Designing a minibinder against a Bacillota HI0074 family protein

The surface this binder covers is built mostly from helices, with a few loop residues at its edges. It mixes exposed leucines and aromatic rings with many charged side chains of both signs. It belongs to a Bacillota nucleotidyltransferase substrate-binding protein of the HI0074 family, and the sequence shown may be just one domain of that protein.

Target sequence: MSEPNIKVNNFKNALSRLKEGIVKYNGTDDLLRDGVIQRFEFTFELAWKTLKAVFEDEGLIGLNSPKMVLREAFAAELIKEDELWLAMLNDRNSTAHIYNEHLAIEICYNIQEKYIIALENLLEKIEKRLSD

Starting binder, 68 residues: NPERIALALGILFFPIAKAIMKQRAEERGEEDEDDDDLYFKDDEETDRVIQSVISIEDAGAALEKALQ

Predicted complex (target, then binder):
Amino acid sequence: MSEPNIKVNNFKNALSRLKEGIVKYNGTDDLLRDGVIQRFEFTFELAWKTLKAVFEDEGLIGLNSPKMVLREAFAAELIKEDELWLAMLNDRNSTAHIYNEHLAIEICYNIQEKYIIALENLLEKIEKRLSD
Amino acid sequence: NPERIALALGILFFPIAKAIMKQRAEERGEEDEDDDDLYFKDDEETDRVIQSVISIEDAGAALEKALQ
Repeated sequence: MSEPNIKVNNFKNALSRLKEGIVKYNGTDDLLRDGVIQRFEFTFELAWKTLKAVFEDEGLIGLNSPKMVLREAFAAELIKEDELWLAMLNDRNSTAHIYNEHLAIEICYNIQEKYIIALENLLEKIEKRLSD
Repeated sequence: NPERIALALGILFFPIAKAIMKQRAEERGEEDEDDDDLYFKDDEETDRVIQSVISIEDAGAALEKALQ
């Protein structure tokens, strides 16, 4: 049986590191920007796999893609803004092809302004659900 | 600057690790996913690779502190 609490701790640590990267990023340093984007990729990957583990622990199997997991999380009220989370998934997929400075700046802006808050809210919801 | 060097190494390491994990998944017959979605199918490999990058970054930060 998957151990959701271990995955929650990894997700929480990754989110904490992402926030630290944002604090250090001055808006202009290319290396720090690339670091933020990589930490975002880690955090998103761990977030949806943590959700998957939570659902499997509750007996819901067969959620084998981020889109499937996010749809179920919306139905379970663990996330509220399906469109925001689909935009986040699209930005995460763009990181695999990120060689355009304009795109990298735009993704980093979205992380700062929208995605960190969404990820924090999700972590809180997951922790509450597991602590009963 | 050890912290910046470590950050750069982690940034280079992760895409290589992803490519290796994707090749291993294909050799195991786990290739039903779209190429546009670079999902790590094996949770334990994913965790190990992510923790490896984190360890590289932490080592750089620790070395920078030791040298100040």

The binder meets the target with two helices and the loop between them. All structures and binding effects described here come from computer prediction, and none has been measured in the laboratory. Each mutant is made from the current lead, initially the starting binder, and replaces it only if predicted binding is stronger. Changes are always made in the binder.

Q: Binder G10, in the first helix, forms a backbone hydrogen bond with the target's Q38. What does G10A do?

A: The modelled interface improves, and this mutant becomes the current lead. A10 keeps the hydrogen bond, while binder T46 gains contact with target K49 and binder I54 with target F42. Alanine favors a helix more than glycine does, so it may steady this segment while adding little bulk.

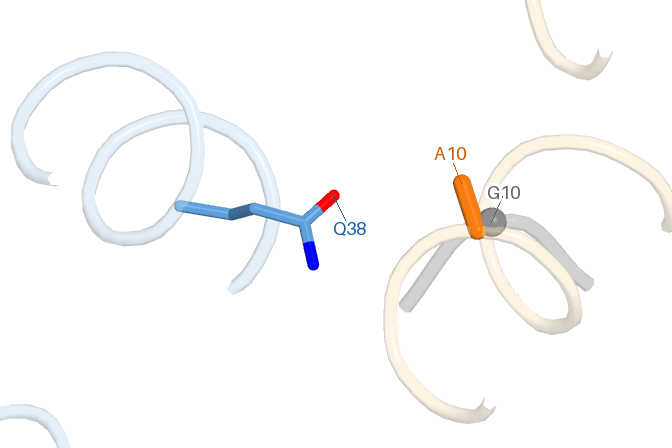
G10A beside target Q38, with the old side chain in gray, the new one in orange and target residues in blue. Each close-up shows one of several predicted models, with close polar atoms joined by dashes; the text counts only contacts that most of the models share.

Q: Neither P15 in the binder's first helix nor S55 in its second has a lasting contact with the target. How does P15R+S55A fare?

A: Predicted binding is stronger, and both changes are carried forward. R15 only grazes the target's D34, and A55 makes no stable contact. Both replacements suit a helix better than the originals, a plausible explanation, though their contributions cannot be separated.

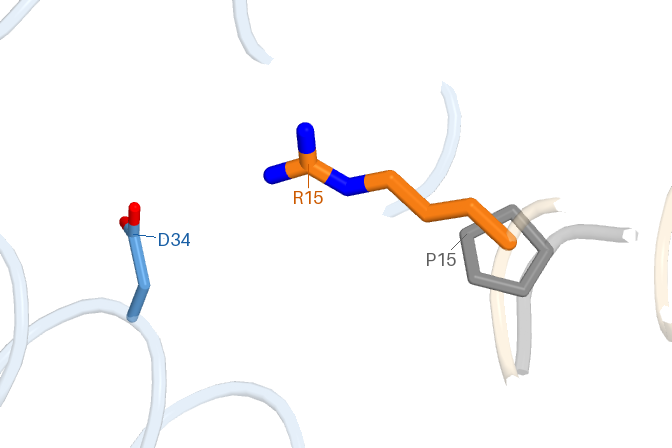
P15R with the target's D34.

Q: Binder A61, in the second helix, makes no regular contact with the target. What happens with A61K?

A: Predicted binding is about the same, so the current lead stays. The lysine lands near the target's K24, another positive charge. A flexible surface side chain can perhaps bend away from such a neighbor at little cost.

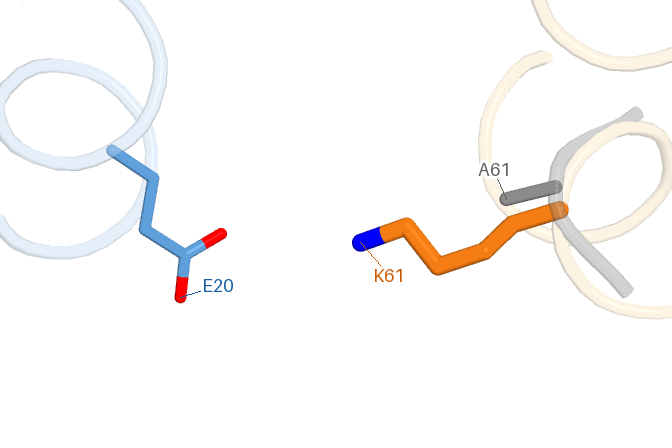
A61K with the target's E20.

Q: Binder E31, in the loop, also lacks a steady partner on the target. What about E31I+A61K?

A: Again the modelled interface is essentially unchanged. I31 finds no partner either, and K61 once more sits near target K24. A hydrophobic side chain probably adds little where it has no target surface to cover.

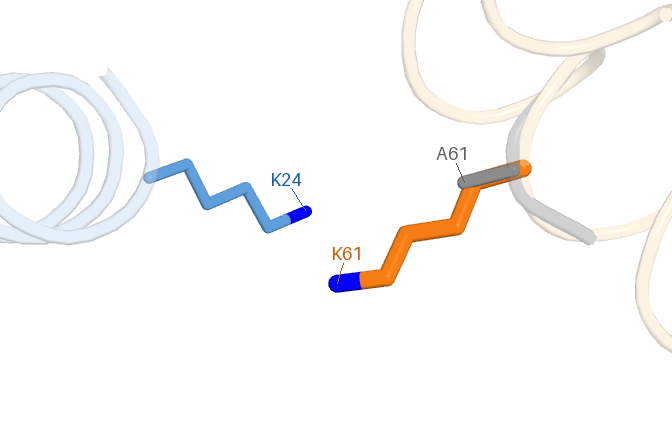
A61K with the target's K24.

Q: The binder's loop residue D34 rests against the target's K67. What follows from D34Y?

A: Predicted binding hardly moves. The tyrosine settles on no part of the target, so the original contact appears dispensable.

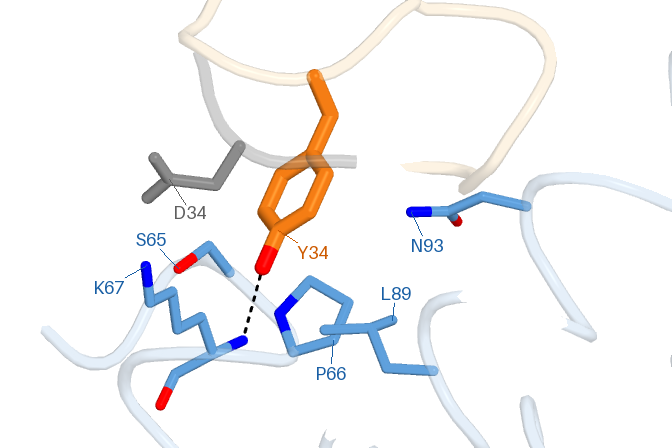
D34Y with target residues S65, P66, K67, L89 and N93.

Q: In the binder's second helix, I54 lies against target R17 and F42, and E57 forms salt bridges with target R17 and R39. What is the effect of I54V+E57D?

A: The modelled interface deteriorates. D57 keeps the salt bridges, but V54 touches R17 without reaching F42. Binder D58 loses its pairing with target R17, binder D43 its pairing with target K52, and binder A10 its bond to target Q38. Shortening neighboring side chains together may loosen the helix's fit.

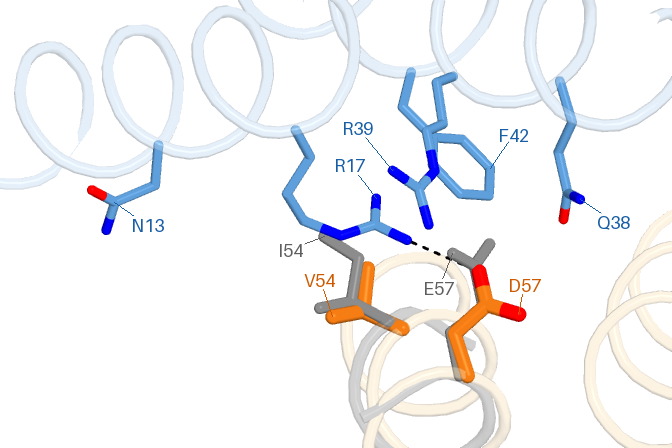
I54V+E57D with target residues N13, R17, Q38, R39 and F42.

Q: Binder D47, in the same helix, just brushes target L46, while binder E57 pairs with target R17 and R39. How does D47E+E57D compare?

A: Predicted binding stays level, and neither change is kept. E47 forms a salt bridge with target K7 and D57 holds both arginines, although binder A10 loses its bond to target Q38. This casts suspicion on I54V in the previous mutant, unless D47E is offsetting a cost of E57D here.

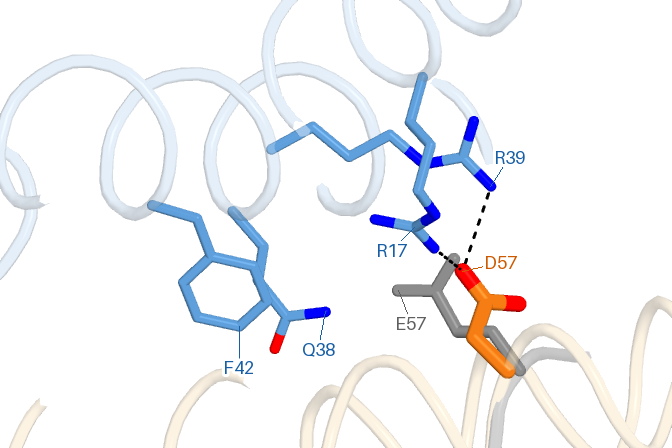
E57D with target residues R17, Q38, R39 and F42.

Q: In the current lead, the binder's loop residue Y39 has only slight contact with target A96. What does Y39P do?

A: It makes little difference to predicted binding. The proline has no steady contact, but with the loop arranged this way the tyrosine probably has little to lose.

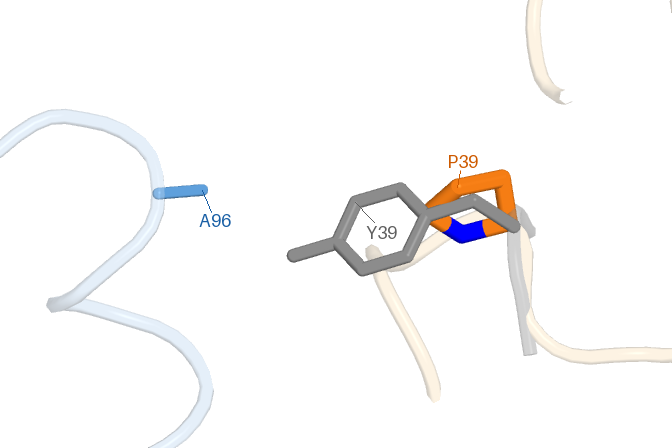
Y39P with the target's A96.

Q: Binder E3, early in the first helix, forms a salt bridge with target K24. What comes of E3Y?

A: The modelled interface holds about even. Y3 forms a hydrogen bond with target R39 instead, so one polar contact may simply stand in for another.

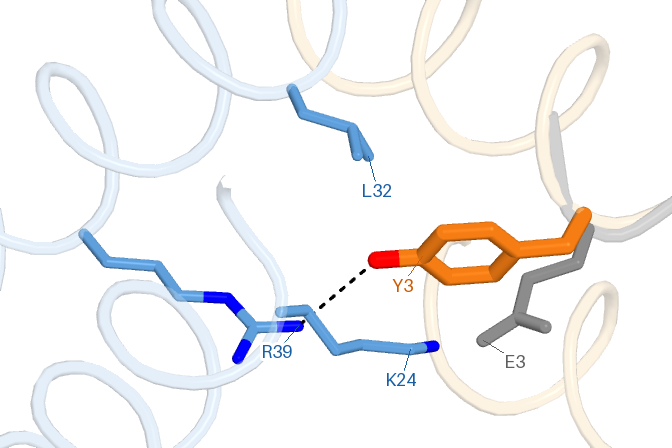
E3Y with target residues K24, L32 and R39.

Q: Binder M21, in the first helix, has no consistent target contact, and binder D36, in the loop, grazes target N93. What about M21A+D36G?

A: The pair is predicted to improve binding and joins the current lead. Neither position gains a contact, but the loop shifts. Binder D37 forms hydrogen bonds through a backbone link to target R92 and with target N93, and binder L38 settles against target W48, while binder F40 loses its backbone bond to target K49. Glycine's flexibility may let the loop seat better, though a contribution from M21A cannot be excluded.

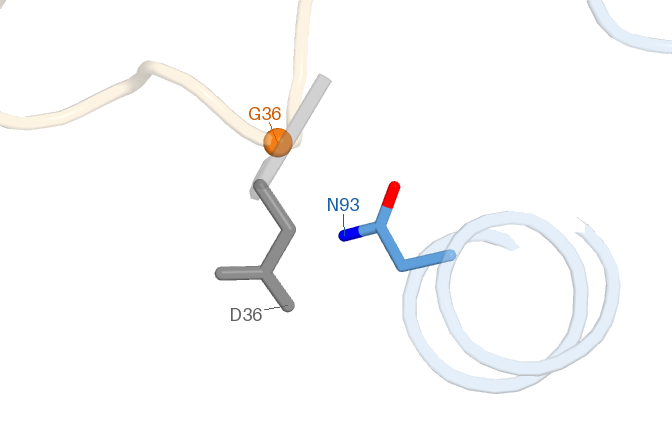
D36G with the target's N93.

Q: Binder K18, in the first helix, forms a salt bridge with target E41. Binder Y39 now lies against target E45 and R92, with hydrogen bonds to E41 and the backbone of R92. How does K18F+Y39H fare?

A: Predicted binding is weaker. F18 trades the salt bridge for contact with target A96, H39 has no lasting partner, and binder F14 slips off target E41. Leaving that glutamate without these partners is a likely cause. The neutral Y39P result came when the tyrosine was hardly engaged, so it need not apply to this loop arrangement.

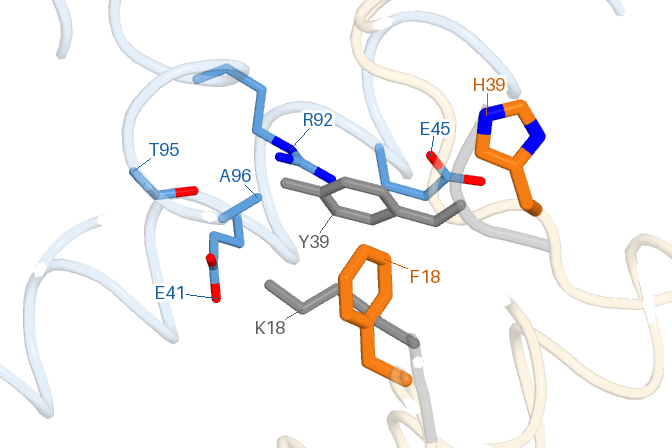
K18F+Y39H with target residues E41, E45, R92, T95 and A96.

Q: Binder D43, in the second helix, touches target K7 and forms salt bridges with target K49 and K52, though it also sits near the like-charged target E56. Binder K18 pairs with target E41. What results from K18Q+D43W?

A: These changes are predicted to impair binding. Q18 merely brushes target A96. W43 spreads over target K7, N10, L46 and K49 but cannot form salt bridges, and binder D37 loses its bonds to target R92 and N93. The added packing apparently fails to repay the lost charge pairing, though either change could be responsible.

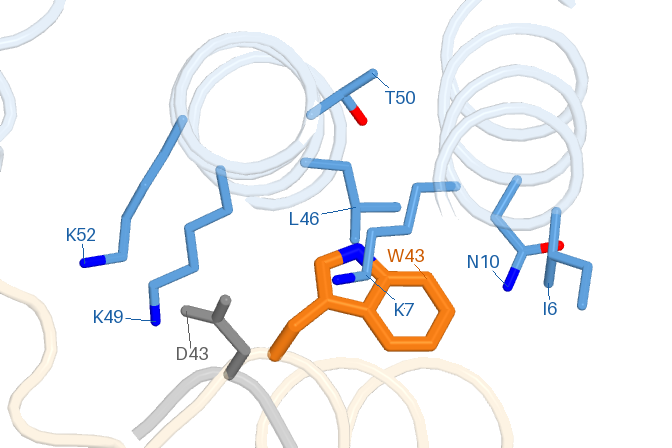
D43W with target residues including K7, N10, L46, K49 and K52.

Q: In the binder's first helix, R4 forms a salt bridge with target D29 and leans on target L31, while F14 nestles against target Q38, E41 and F42. What does R4A+F14Y do?

A: The modelled interface deteriorates. A4 loses the salt bridge and scarcely reaches L31, and Y14 keeps Q38 and F42 but leaves E41. Binder L7 also moves from target L32 to G35. Losing the arginine may unseat this end of the helix, and the tyrosine's share of the effect is unknown.

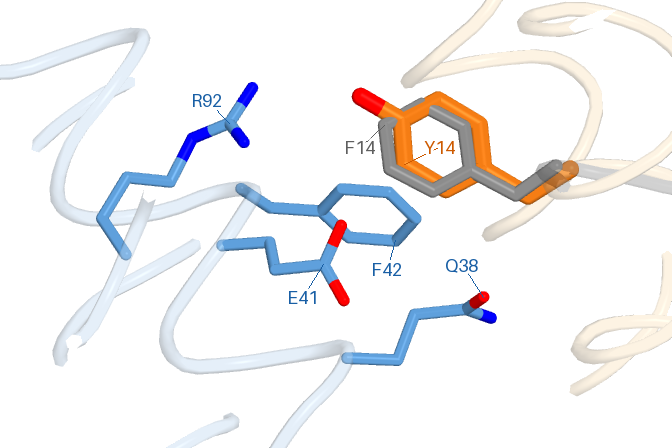
F14Y with target residues Q38, E41, F42 and R92.

Q: Binder D43 pairs with target K49 and K52, and binder D58, farther along the second helix, pairs with target R17. What happens with D43T+D58E?

A: Binding is predicted to be weaker. T43 forms a hydrogen bond with target K7 and touches K49, but its salt bridges are gone. E58 keeps the negative charge yet only skims R17. Charge probably matters at position 43 and side-chain length may matter at 58, but neither change is tested alone.

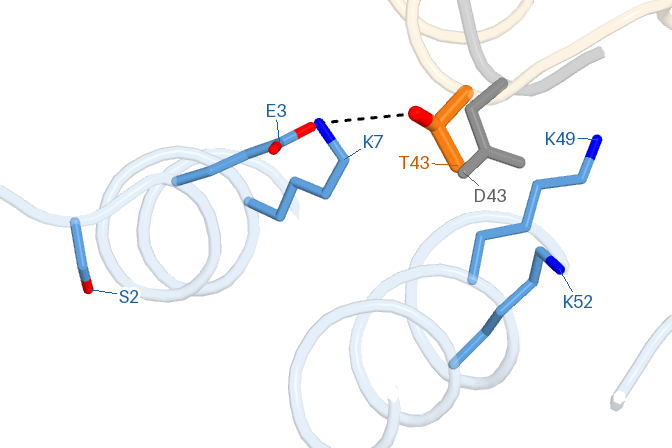
D43T with target residues S2, E3, K7, K49 and K52.

Q: Binder I11, in the first helix, sits against target D34, and binder L38, in the loop, against target W48. What is the effect of I11M+L38F?

A: The mutant is predicted to impair binding. M11 reaches target L31 and Q38 as well as D34, and F38 leaves W48 for target E45 and R92. Meanwhile binder A10 loses its bond to target Q38, binder F14 leaves target E41, and binder D37 leaves target P66. The new side chains may gain their contacts by disturbing a better fit.

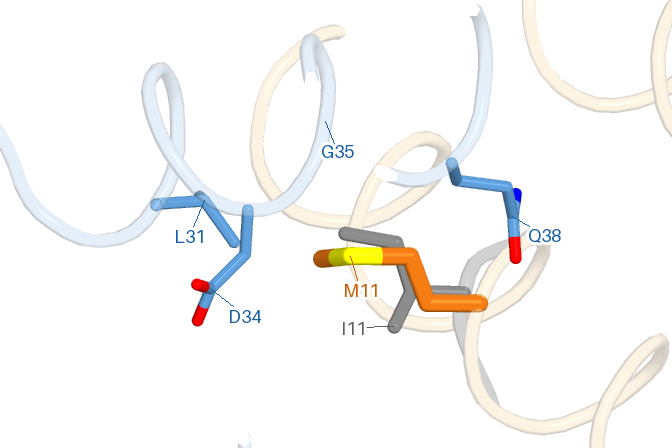
I11M with target residues L31, D34, G35 and Q38.

Q: Binder R4 engages target D29 and L31, and binder A10 has its backbone bond to target Q38. How does R4A+A10V compare?

A: Predicted binding is much weaker. A4 hardly touches L31, V10 only grazes Q38, and binder L7 comes off target L32. The loss exceeds that of R4A+F14Y, which suggests that valine adds a cost of its own. Its branched side chain favors helices less than alanine and may crowd this close approach.

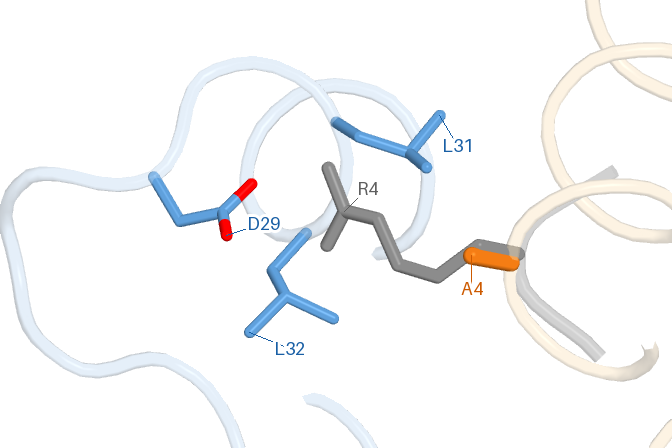
R4A with target residues D29, L31 and L32.

Q: Binder A8, in the first helix, lightly touches target L31, and binder D42, in the loop, lightly touches target K49. What comes of A8Y+D42R?

A: The modelled interface is neither better nor worse overall. Y8 still only brushes L31, and R42 has no stable contact. Both positions seem peripheral enough to accept added bulk or a reversed charge.

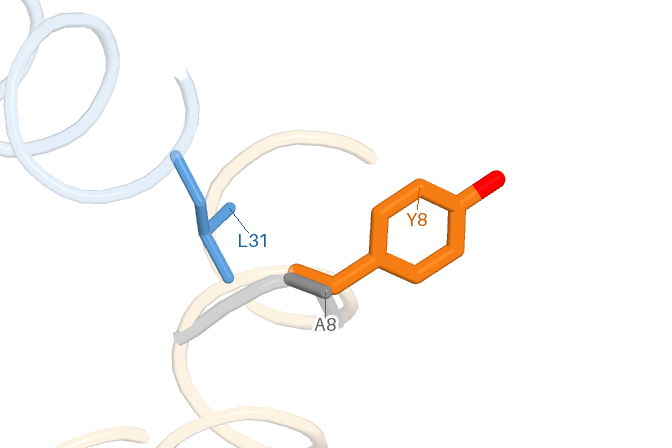
A8Y with the target's L31.

Q: Binder R4 bridges to target D29 and lies along target L31. What does R4I do?

A: The modelled interface deteriorates. Isoleucine cannot pair with D29 and makes only slight contact with L31, and binder F14 and D37 lose contacts farther away. This single change shows that replacing R4 has a predicted cost, in keeping with both R4A mutants. Arginine probably fits because it offers a long nonpolar stem to the leucine and a charged tip to the aspartate.

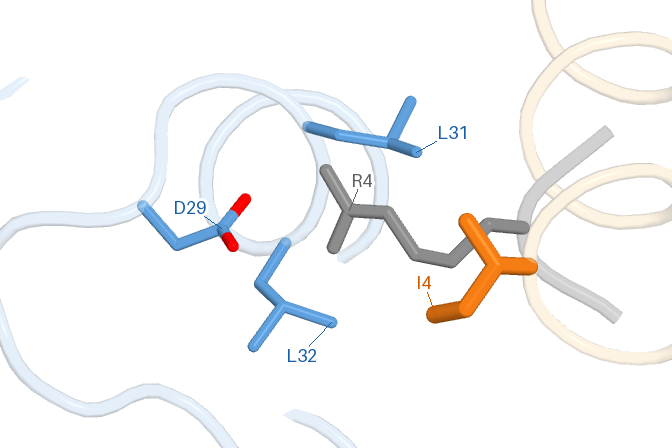
R4I with target residues D29, L31 and L32.

Q: Binder L38 rests on target W48, and binder E57 pairs with target R17 and R39. What follows from L38G+E57G?

A: The modelled interface deteriorates sharply. G38 only skims target E45, W48, P66 and R92, and G57 has no steady contact. Binder D37 also loses hold of target P66 and N93. The mutant gives up a hydrophobic contact and a charged one, and glycine may weaken the second helix too, so the damage cannot be assigned to one change.

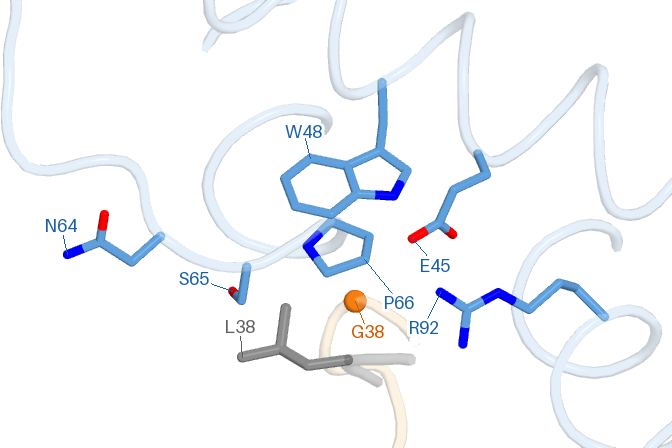
L38G with target residues E45, W48, N64, S65, P66 and R92.

The best design overall carries G10A+P15R+M21A+D36G+S55A. Its modelled interface is confidently placed, and its predicted binding is much stronger than that of the starting binder.

Final binder: NPERIALALAILFFRIAKAIAKQRAEERGEEDEDDGDLYFKDDEETDRVIQSVIAIEDAGAALEKALQ

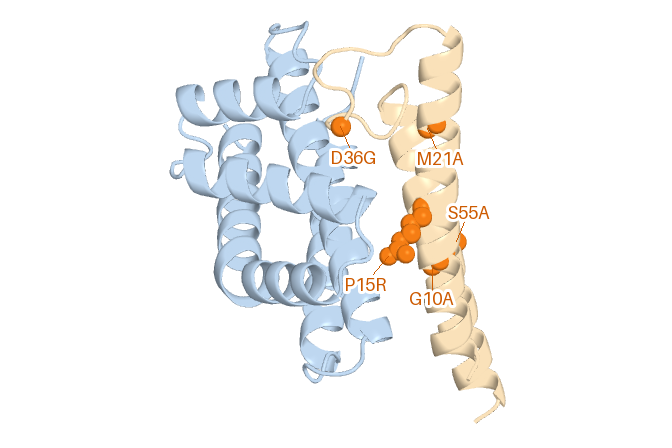
The whole final complex, with the target in pale blue, the binder in pale orange and side chains that differ from the start as orange spheres.

On this target, the predictions favor a nonpolar center ringed by matched charges. Binder F14, I50, V53 and I54 gather around target F42, binder L7 covers target L31 and L32, and binder I11 lies against target D34. The first helix does best with arginine at position 4 for target D29, a small alanine at 10 beside target Q38, and lysine at 18 for target E41. The second helix is best served by acids, with D43 facing target K49 and K52, D47 facing K7, E57 facing R17 and R39, and D58 facing R17. In the loop, the favored arrangement has glycine at 36, D37 bonded to target R92 and N93, leucine at 38 on target W48, and tyrosine at 39 reaching target E41 and R92.

The predictions argue against neutralizing binder positions 4, 18, 43 or 57, shortening I54, putting valine at 10, or replacing L38 with a much larger or smaller residue. Apart from position 4, these warnings rest on paired changes and are less certain. Added bulk at binder positions 3, 8, 34 and 61 brings no predicted benefit. The predicted gains come from changes that add almost no direct contact and probably help the helices and loop hold their shape against the target.